The target is a gp53-like domain-containing protein from Enterobacteriaceae: MCIFSNVGIGEAAKLGVAKNSDMQTSPGSVELLTTVAAVMSVLPTRAMSPTDYVRIPDKPGGLIIQWGTTPIIPKASWVDVTFPIPFPSSFLSLMAIFKEANSGCIEYRPYSGASLLTGCQIGEGGAAHYSGSNRAIYIAIGQ

The starting design is a 64-residue minibinder: RERTYRAAPWLNLGEDPDDPSGLVRIEVTVTIDDDDDDEEEDALVILLFMFFVTLAIILRNYFS

Predicted starting complex, target first:
């Protein structure tokens, strides 16, 4: 019997210590002691831009939130929006709103096929009072 | 005077991403009758509200 087992060191003393690479690869299936450095390695800590994304946790499979502003949307037309990064696996949601009041109805159209993850089209529905000179702001969510 | 903001959030709430029966469209119209002339701040507040509602729906479906 090892002397260390007699001093009441619990099950935690039998575990390795998580490295940053462990946090990136398989943290859910591996029992490791955590450290401040390991936890901080998967938190988003960089400065953000007016058009940008964040991934939470900052590792493969994390939830991605992306935002930005569209080009000017002509009346009864669509514009292409390219996300800051392509979603790795899934495009879950888009929300958009015109920046100025009394604009037309906003329209959304996903790309098809492989391009689905890279962006979408955002458009205006032909409202009589829409001037054709407004932009939308958007938030996209995916993984 | 009245200010109207329109938004159309789209959610894929189905378990199969190729199944259109899981897609939800929500058309949101917000009408504000106030003296505030900062339309961009109003649009941002509305977008953030929609974002938190949408996130709550996604998380509820993921964990339920």

The site comprises the target strand from S89 to F98, the loop from K99 to C105, and neighbouring strands bearing I65, Y108 and I137 to I141. The binder's first strand hydrogen-bonds along the target backbone, with its second strand nearby, while its helix covers the surface around M95 and I97. All structures and binding changes described here come from a prediction model and have not been measured. Mutations are always in the binder, and every residue numbered above 64 belongs to the target.

The first variant carries F51N, at a helix position where phenylalanine rests against target I65, M95, I139 and I141. Predicted binding drops, and the starting design remains the running best. The model cannot place the variant reliably on the target, probably because a small, polar asparagine covers this hydrophobic patch poorly and finds no partner there for its amide.

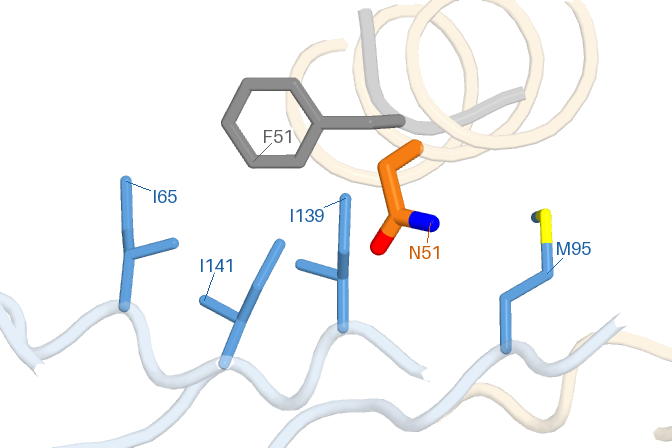
F51N beside target I65, M95, I139 and I141, with the old side chain in gray, the new one in orange and target residues in blue. Only one of the repeated predictions is pictured each time, with dashes for its possible hydrogen bonds; the description keeps to bonds found in a majority of the models.

R6M replaces a first-strand arginine that lies against target C105. With this mutation the binder is predicted to hold the target about as firmly, and it is not adopted. Methionine keeps the C105 contact, suggesting that a positive charge is dispensable here. Binder N12, P17 and P20 pick up contacts with target F91, S90 and P110, respectively, to no evident benefit.

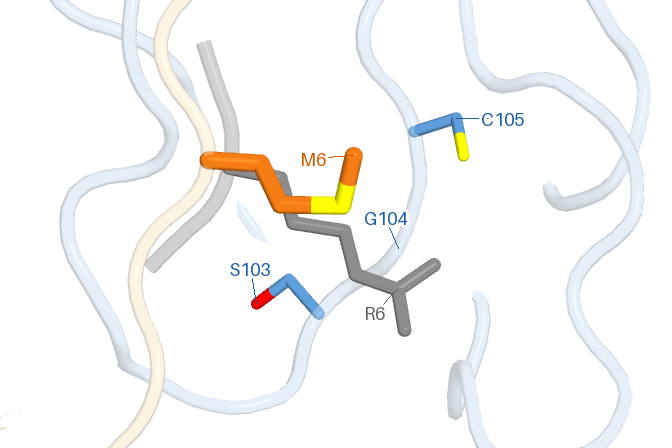
R6M with target S103, G104 and C105.

Further along the strand, L11E alters a leucine that only grazes target L92 and S93. The complex is expected to be looser than with the running best, so leucine stays. No dependable binding mode emerges. Such light contacts explain little, although a charge here might disturb the binder's own packing.

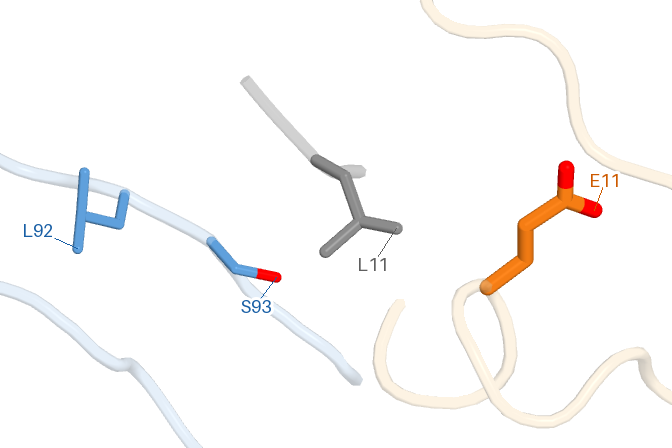
L11E, superimposed on the earlier design's pose, near target L92 and S93.

R6H/E27I/L47F/F51L spans strands and helix. Binder R6 touches target C105, which E27 just brushes; L47 sits among M95, A96, I97 and I137 to I139, and F51 covers the adjoining patch. The combination seems to hurt modelled binding and is discarded. Its placement is uncertain. Exchanging leucine and phenylalanine preserves hydrophobicity but may spoil the fit, though no mutation can be singled out.

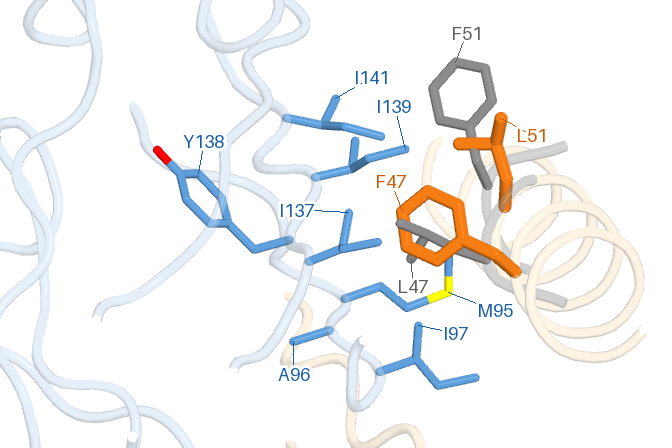
L47F/F51L against target M95 to I97, I137 to I139 and I141.

In T4D/L11H/N12W/F51L, the original T4 and N12 form backbone hydrogen bonds with target N102 and L92, L11 skims L92 and S93, and F51 meets the patch around I139. Binding falls, according to the model, and the running best is unchanged. With no trustworthy complex to inspect, disturbed strand pairing and reduced coverage at position 51 are both plausible causes.

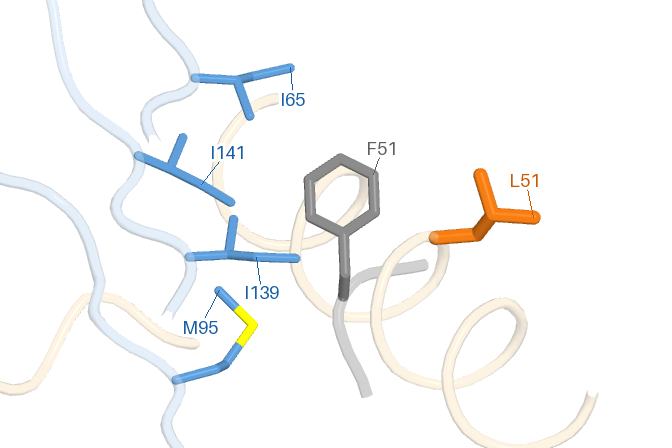
F51L, overlaid on the earlier design's pose, with target I65, M95, I139 and I141.

E27Y changes a second-strand glutamate in marginal contact with target C105. The binder is computed to hold the target about as firmly as before, and glutamate is retained. Tyrosine makes no lasting contact with the target, which probably explains why the added ring matters so little.

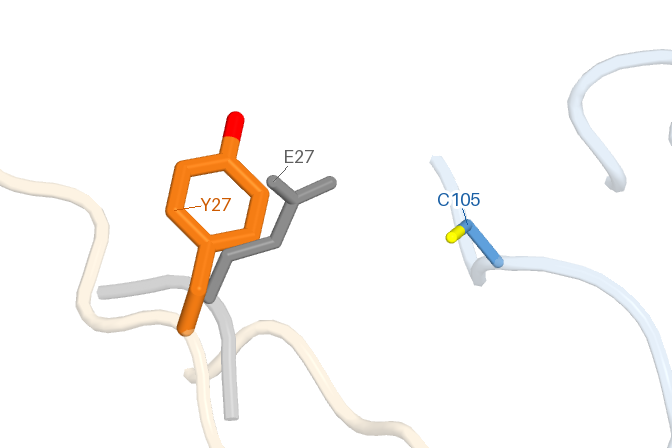
E27Y and target C105.

Y5L/A43R alters a strand tyrosine that lies on target I97, E100 and A101, and a helix alanine next to K99. The predicted complex is looser than with the running best, and neither mutation is kept. The variant has no well-defined position on the target. Leucine may cover less of the loop, or arginine may crowd and repel K99; the two effects cannot be separated.

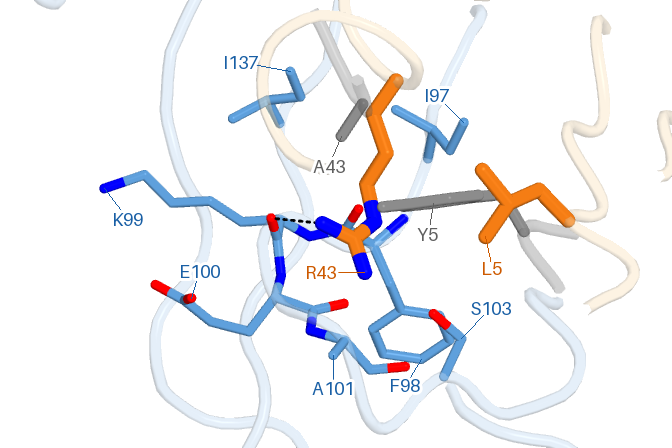
Y5L/A43R with target I97 to A101, S103 and I137.

R25K/E40K pairs a second-strand arginine that has no persistent target contact with a helix glutamate that forms a salt bridge to target K99. The change seems to help predicted binding, and this variant becomes the running best. K25 forms a salt bridge with target E107, whereas K40 scarcely reaches K99. Binder N12 and L23 gain contacts with F91, and P20 with P110, while L47 leaves A96. The new bridge may outweigh the lost one, but neither mutation is tested alone.

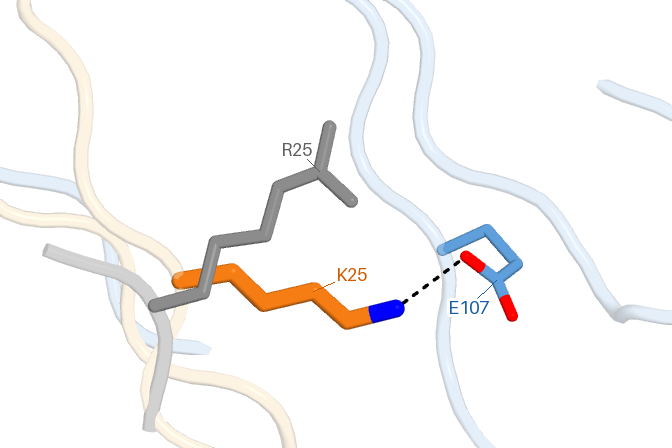
R25K with target E107.

W10F/L11M changes adjacent first-strand residues. W10 hydrogen-bonds through its backbone to target S93 and L94 and leans on Y108, while L11 lightly touches L92 and S93. Modelled binding drops, and the pair is set aside. F10 only brushes S93 and L94, M11 remains peripheral, and binder Y5 loses contact with E100. The missing hydrogen bonds suggest a loosened strand, which either mutation could cause.

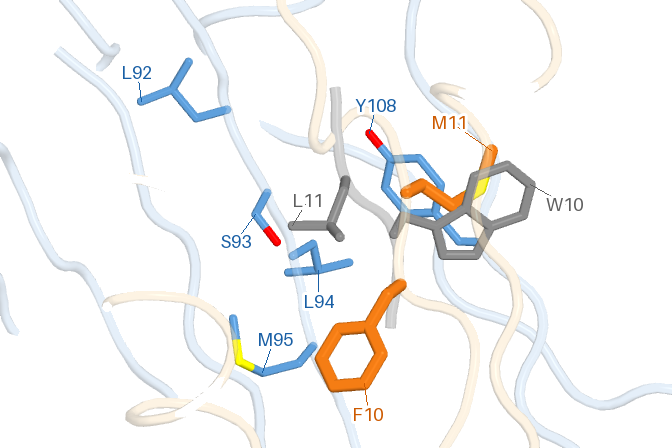
W10F/L11M alongside target L92 to M95 and Y108.

R3F/D18S/L47K/F51Y involves R3, which touches target A101; loop residue D18, at the fringe of S89, G113 and L116; and the helix pair covering M95 and I139. The binder is predicted to hold the target far less firmly, so the running best stands. No reliable complex is found. Burying a lysine charge and a tyrosine hydroxyl against nonpolar side chains is a likely cost, though the other mutations may contribute.

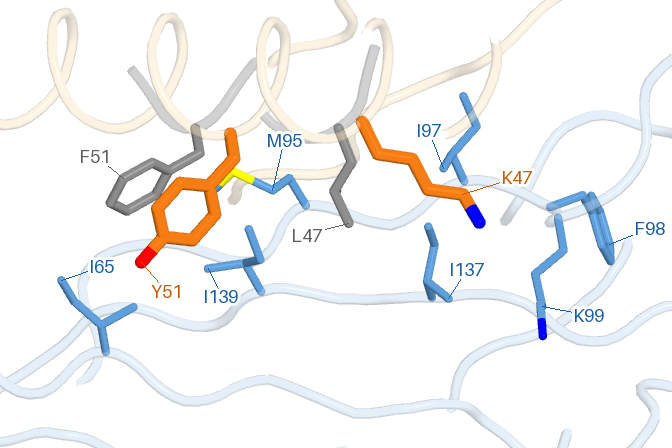
L47K/F51Y, placed on the earlier design's pose, with target I65, M95, I97 to K99, I137 and I139.

L23V shortens a second-strand leucine in contact with target F91, Y108 and P110. The complex is expected to be tighter than with the running best, and the mutation is carried forward. Valine retains only the Y108 contact, so the contacts do not explain the gain. Its β-branched side chain may simply suit a strand better.

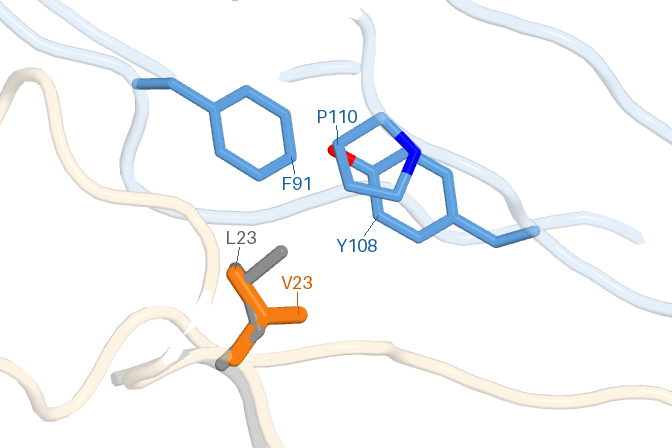
L23V beside target F91, Y108 and P110.

I46V/F51S alters two helix residues, I46 on target I97 and F51 on I65, M95, I139 and I141. The change seems to hurt computed binding severely and is not kept. The model finds no convincing arrangement of the two chains. Both mutations remove nonpolar bulk, and the result agrees with F51N in suggesting that a small polar residue is ill suited to position 51.

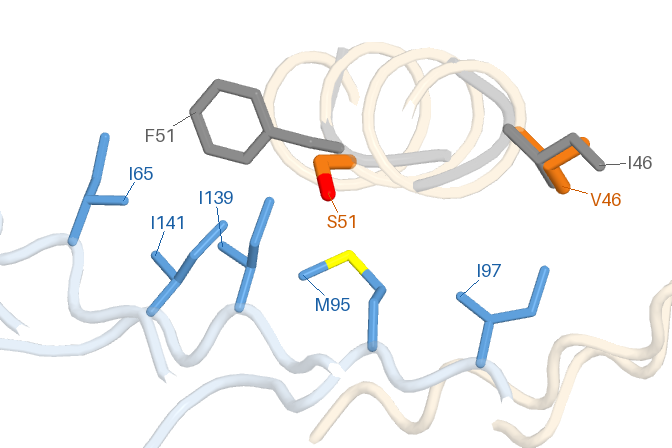
I46V/F51S with target I65, M95, I97, I139 and I141.

R6D reverses the charge of an arginine that now lies against target G104 and C105. Binding drops sharply in the prediction, and arginine stays. The bound position is unresolved. Since methionine is tolerated in the starting design, the position may need a long side chain with some aliphatic surface, or may disfavor a negative charge; aspartate is also a poor strand former.

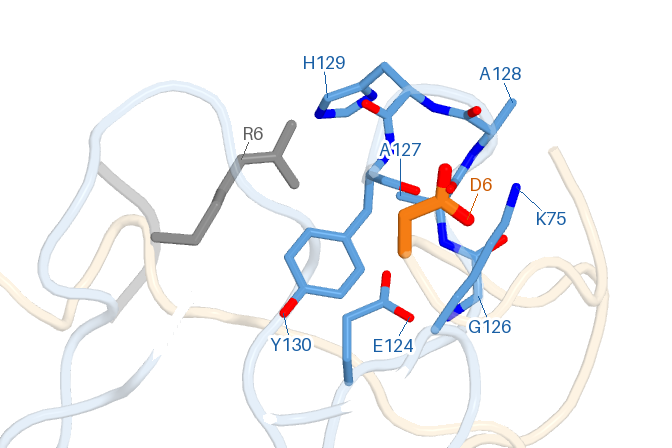
R6D, superimposed on the earlier design's pose, with target K75, E124 and G126 to Y130.

L47F, now on its own, enlarges the leucine seated among target M95, I97 and I137 to I139. The modelled binder holds the target much less firmly, and leucine is retained. No secure docking is obtained. Because phenylalanine is also hydrophobic, the likely problem is shape, with too little room for a rigid ring.

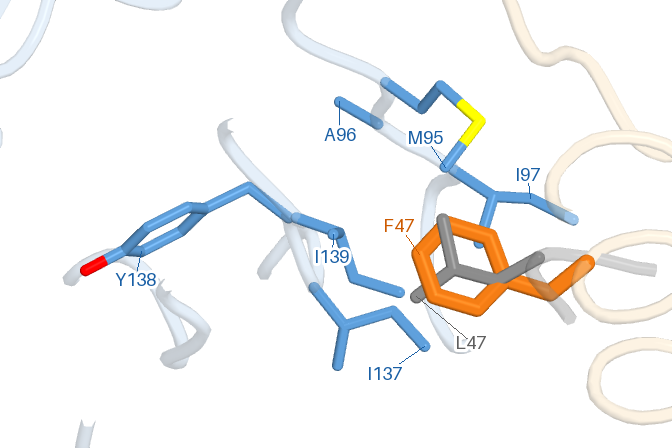
L47F among target M95 to I97 and I137 to I139.

I46M changes the neighbouring isoleucine, which touches target I97. The complex is predicted to be far looser than with the running best, and the mutation is dropped. Again the binder cannot be placed with confidence. The I97 contact alone hardly explains so large an effect, so isoleucine's compact, branched shape may also help seat the helix within the binder.

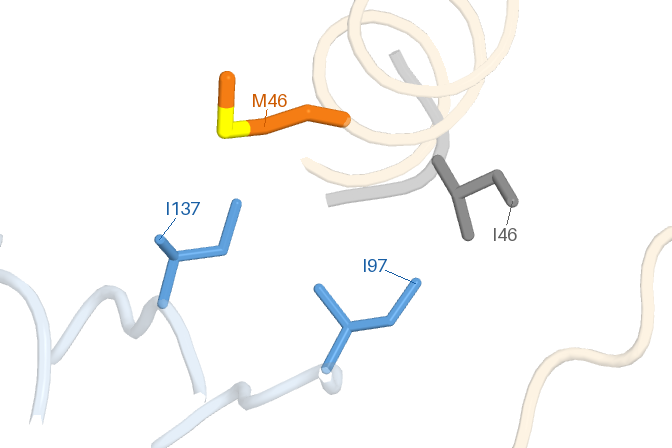
I46M, overlaid on the earlier design's pose, near target I97 and I137.

P9T/E15G/E27R/K40E replaces a first-strand proline that skims target L94 and M95, together with three residues lacking stable target contacts. The combination seems to help predicted binding and becomes the running best. T9 settles against M95 and the restored E40 regains its salt bridge with K99, while G15 and R27 make no consistent contact. Binder E39, L44 and L47 gain contacts with E100, I137 and A96, respectively. Removing proline may regularize the strand and the bridge may steady the helix, but their contributions are not isolated.

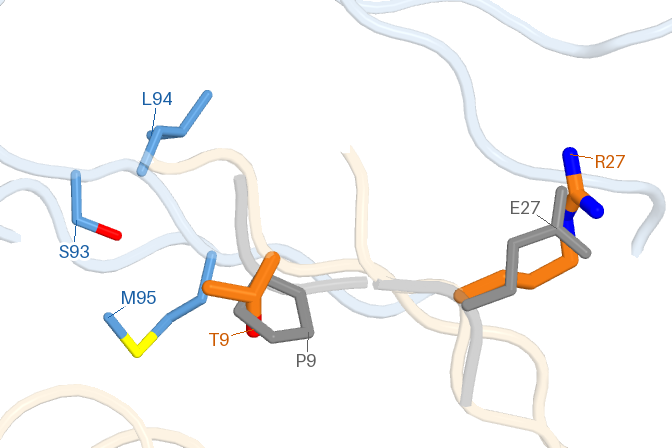
P9T/E27R with target S93, L94 and M95.

W10I replaces a tryptophan that now touches target L94, I106, E107 and Y108, with backbone hydrogen bonds to S93 and L94. Binding rises, according to the model, and the mutation is adopted. Isoleucine preserves those bonds and nestles against F91, L94 and Y108. Binder A8 reaches I106 and R27 reaches C105, while L47 loses A96. A smaller, β-branched residue may let the strand sit closer, which the aromatic replacement in W10F/L11M would not necessarily allow.

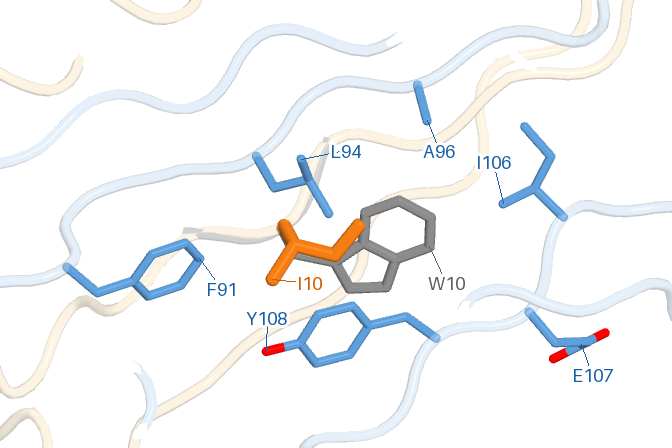
W10I with target F91, L94, A96 and I106 to Y108.

P20L alters a loop proline resting on target P110. The binder is expected to hold the target about as firmly, so the running best is unchanged. Leucine keeps P110 and adds L116, and binder G15 gains a backbone hydrogen bond with F91. However, K25 loses its hydrogen bond to the I106 backbone and R27 no longer lies against C105, so the gains and losses may cancel.

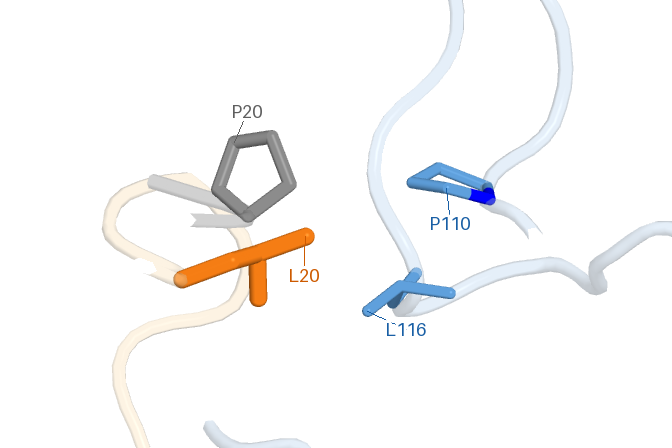
P20L beside target P110 and L116.

The best design overall carries P9T/W10I/E15G/L23V/R25K/E27R, has a confidently modelled interface, and is predicted to bind far better than the starting design: RERTYRAATILNLGGDPDDPSGVVKIRVTVTIDDDDDDEEEDALVILLFMFFVTLAIILRNYFS

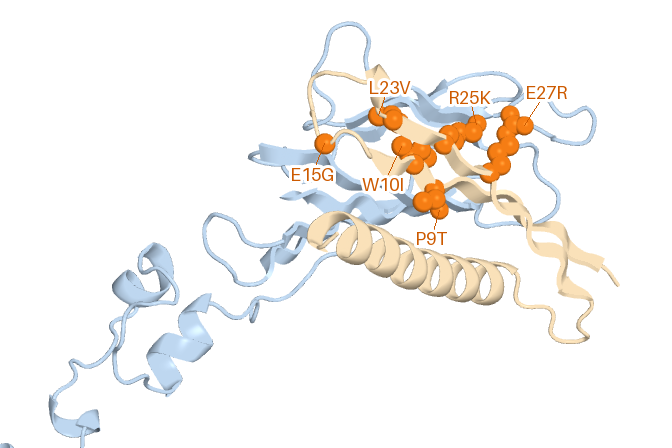
The whole final complex, with the target in pale blue, the binder in pale orange and side chains that differ from the start as orange spheres.

For this target, the predictions favor a binder that combines backbone pairing with a closely fitted hydrophobic helix. Binder positions 4, 6, 8, 10 and 12 hydrogen-bond to the backbone of target N102, F98, A96, L94 and L92, respectively. Compact, β-branched residues are favored near target Y108, namely isoleucine at 10 and valine at 23, while position 6 accepts a long side chain such as arginine or methionine. On the helix, I46, L47 and F51 are the preferred cover for target M95, I97 and the surrounding isoleucines. Around this core, the best design has T9 on target M95, K25 and R27 paired with E107, and E40 paired with K99, although support for these choices comes only from combined mutations.

The predictions argue against aspartate at 6, glutamate at 11 and small polar residues at 51 and, less directly, against a charge at 47 or a bulky cation at 43. Even hydrophobic replacements, methionine at 46 and phenylalanine at 47, are strongly disfavored, so the helix appears to need side chains of matching shape as well as nonpolar character.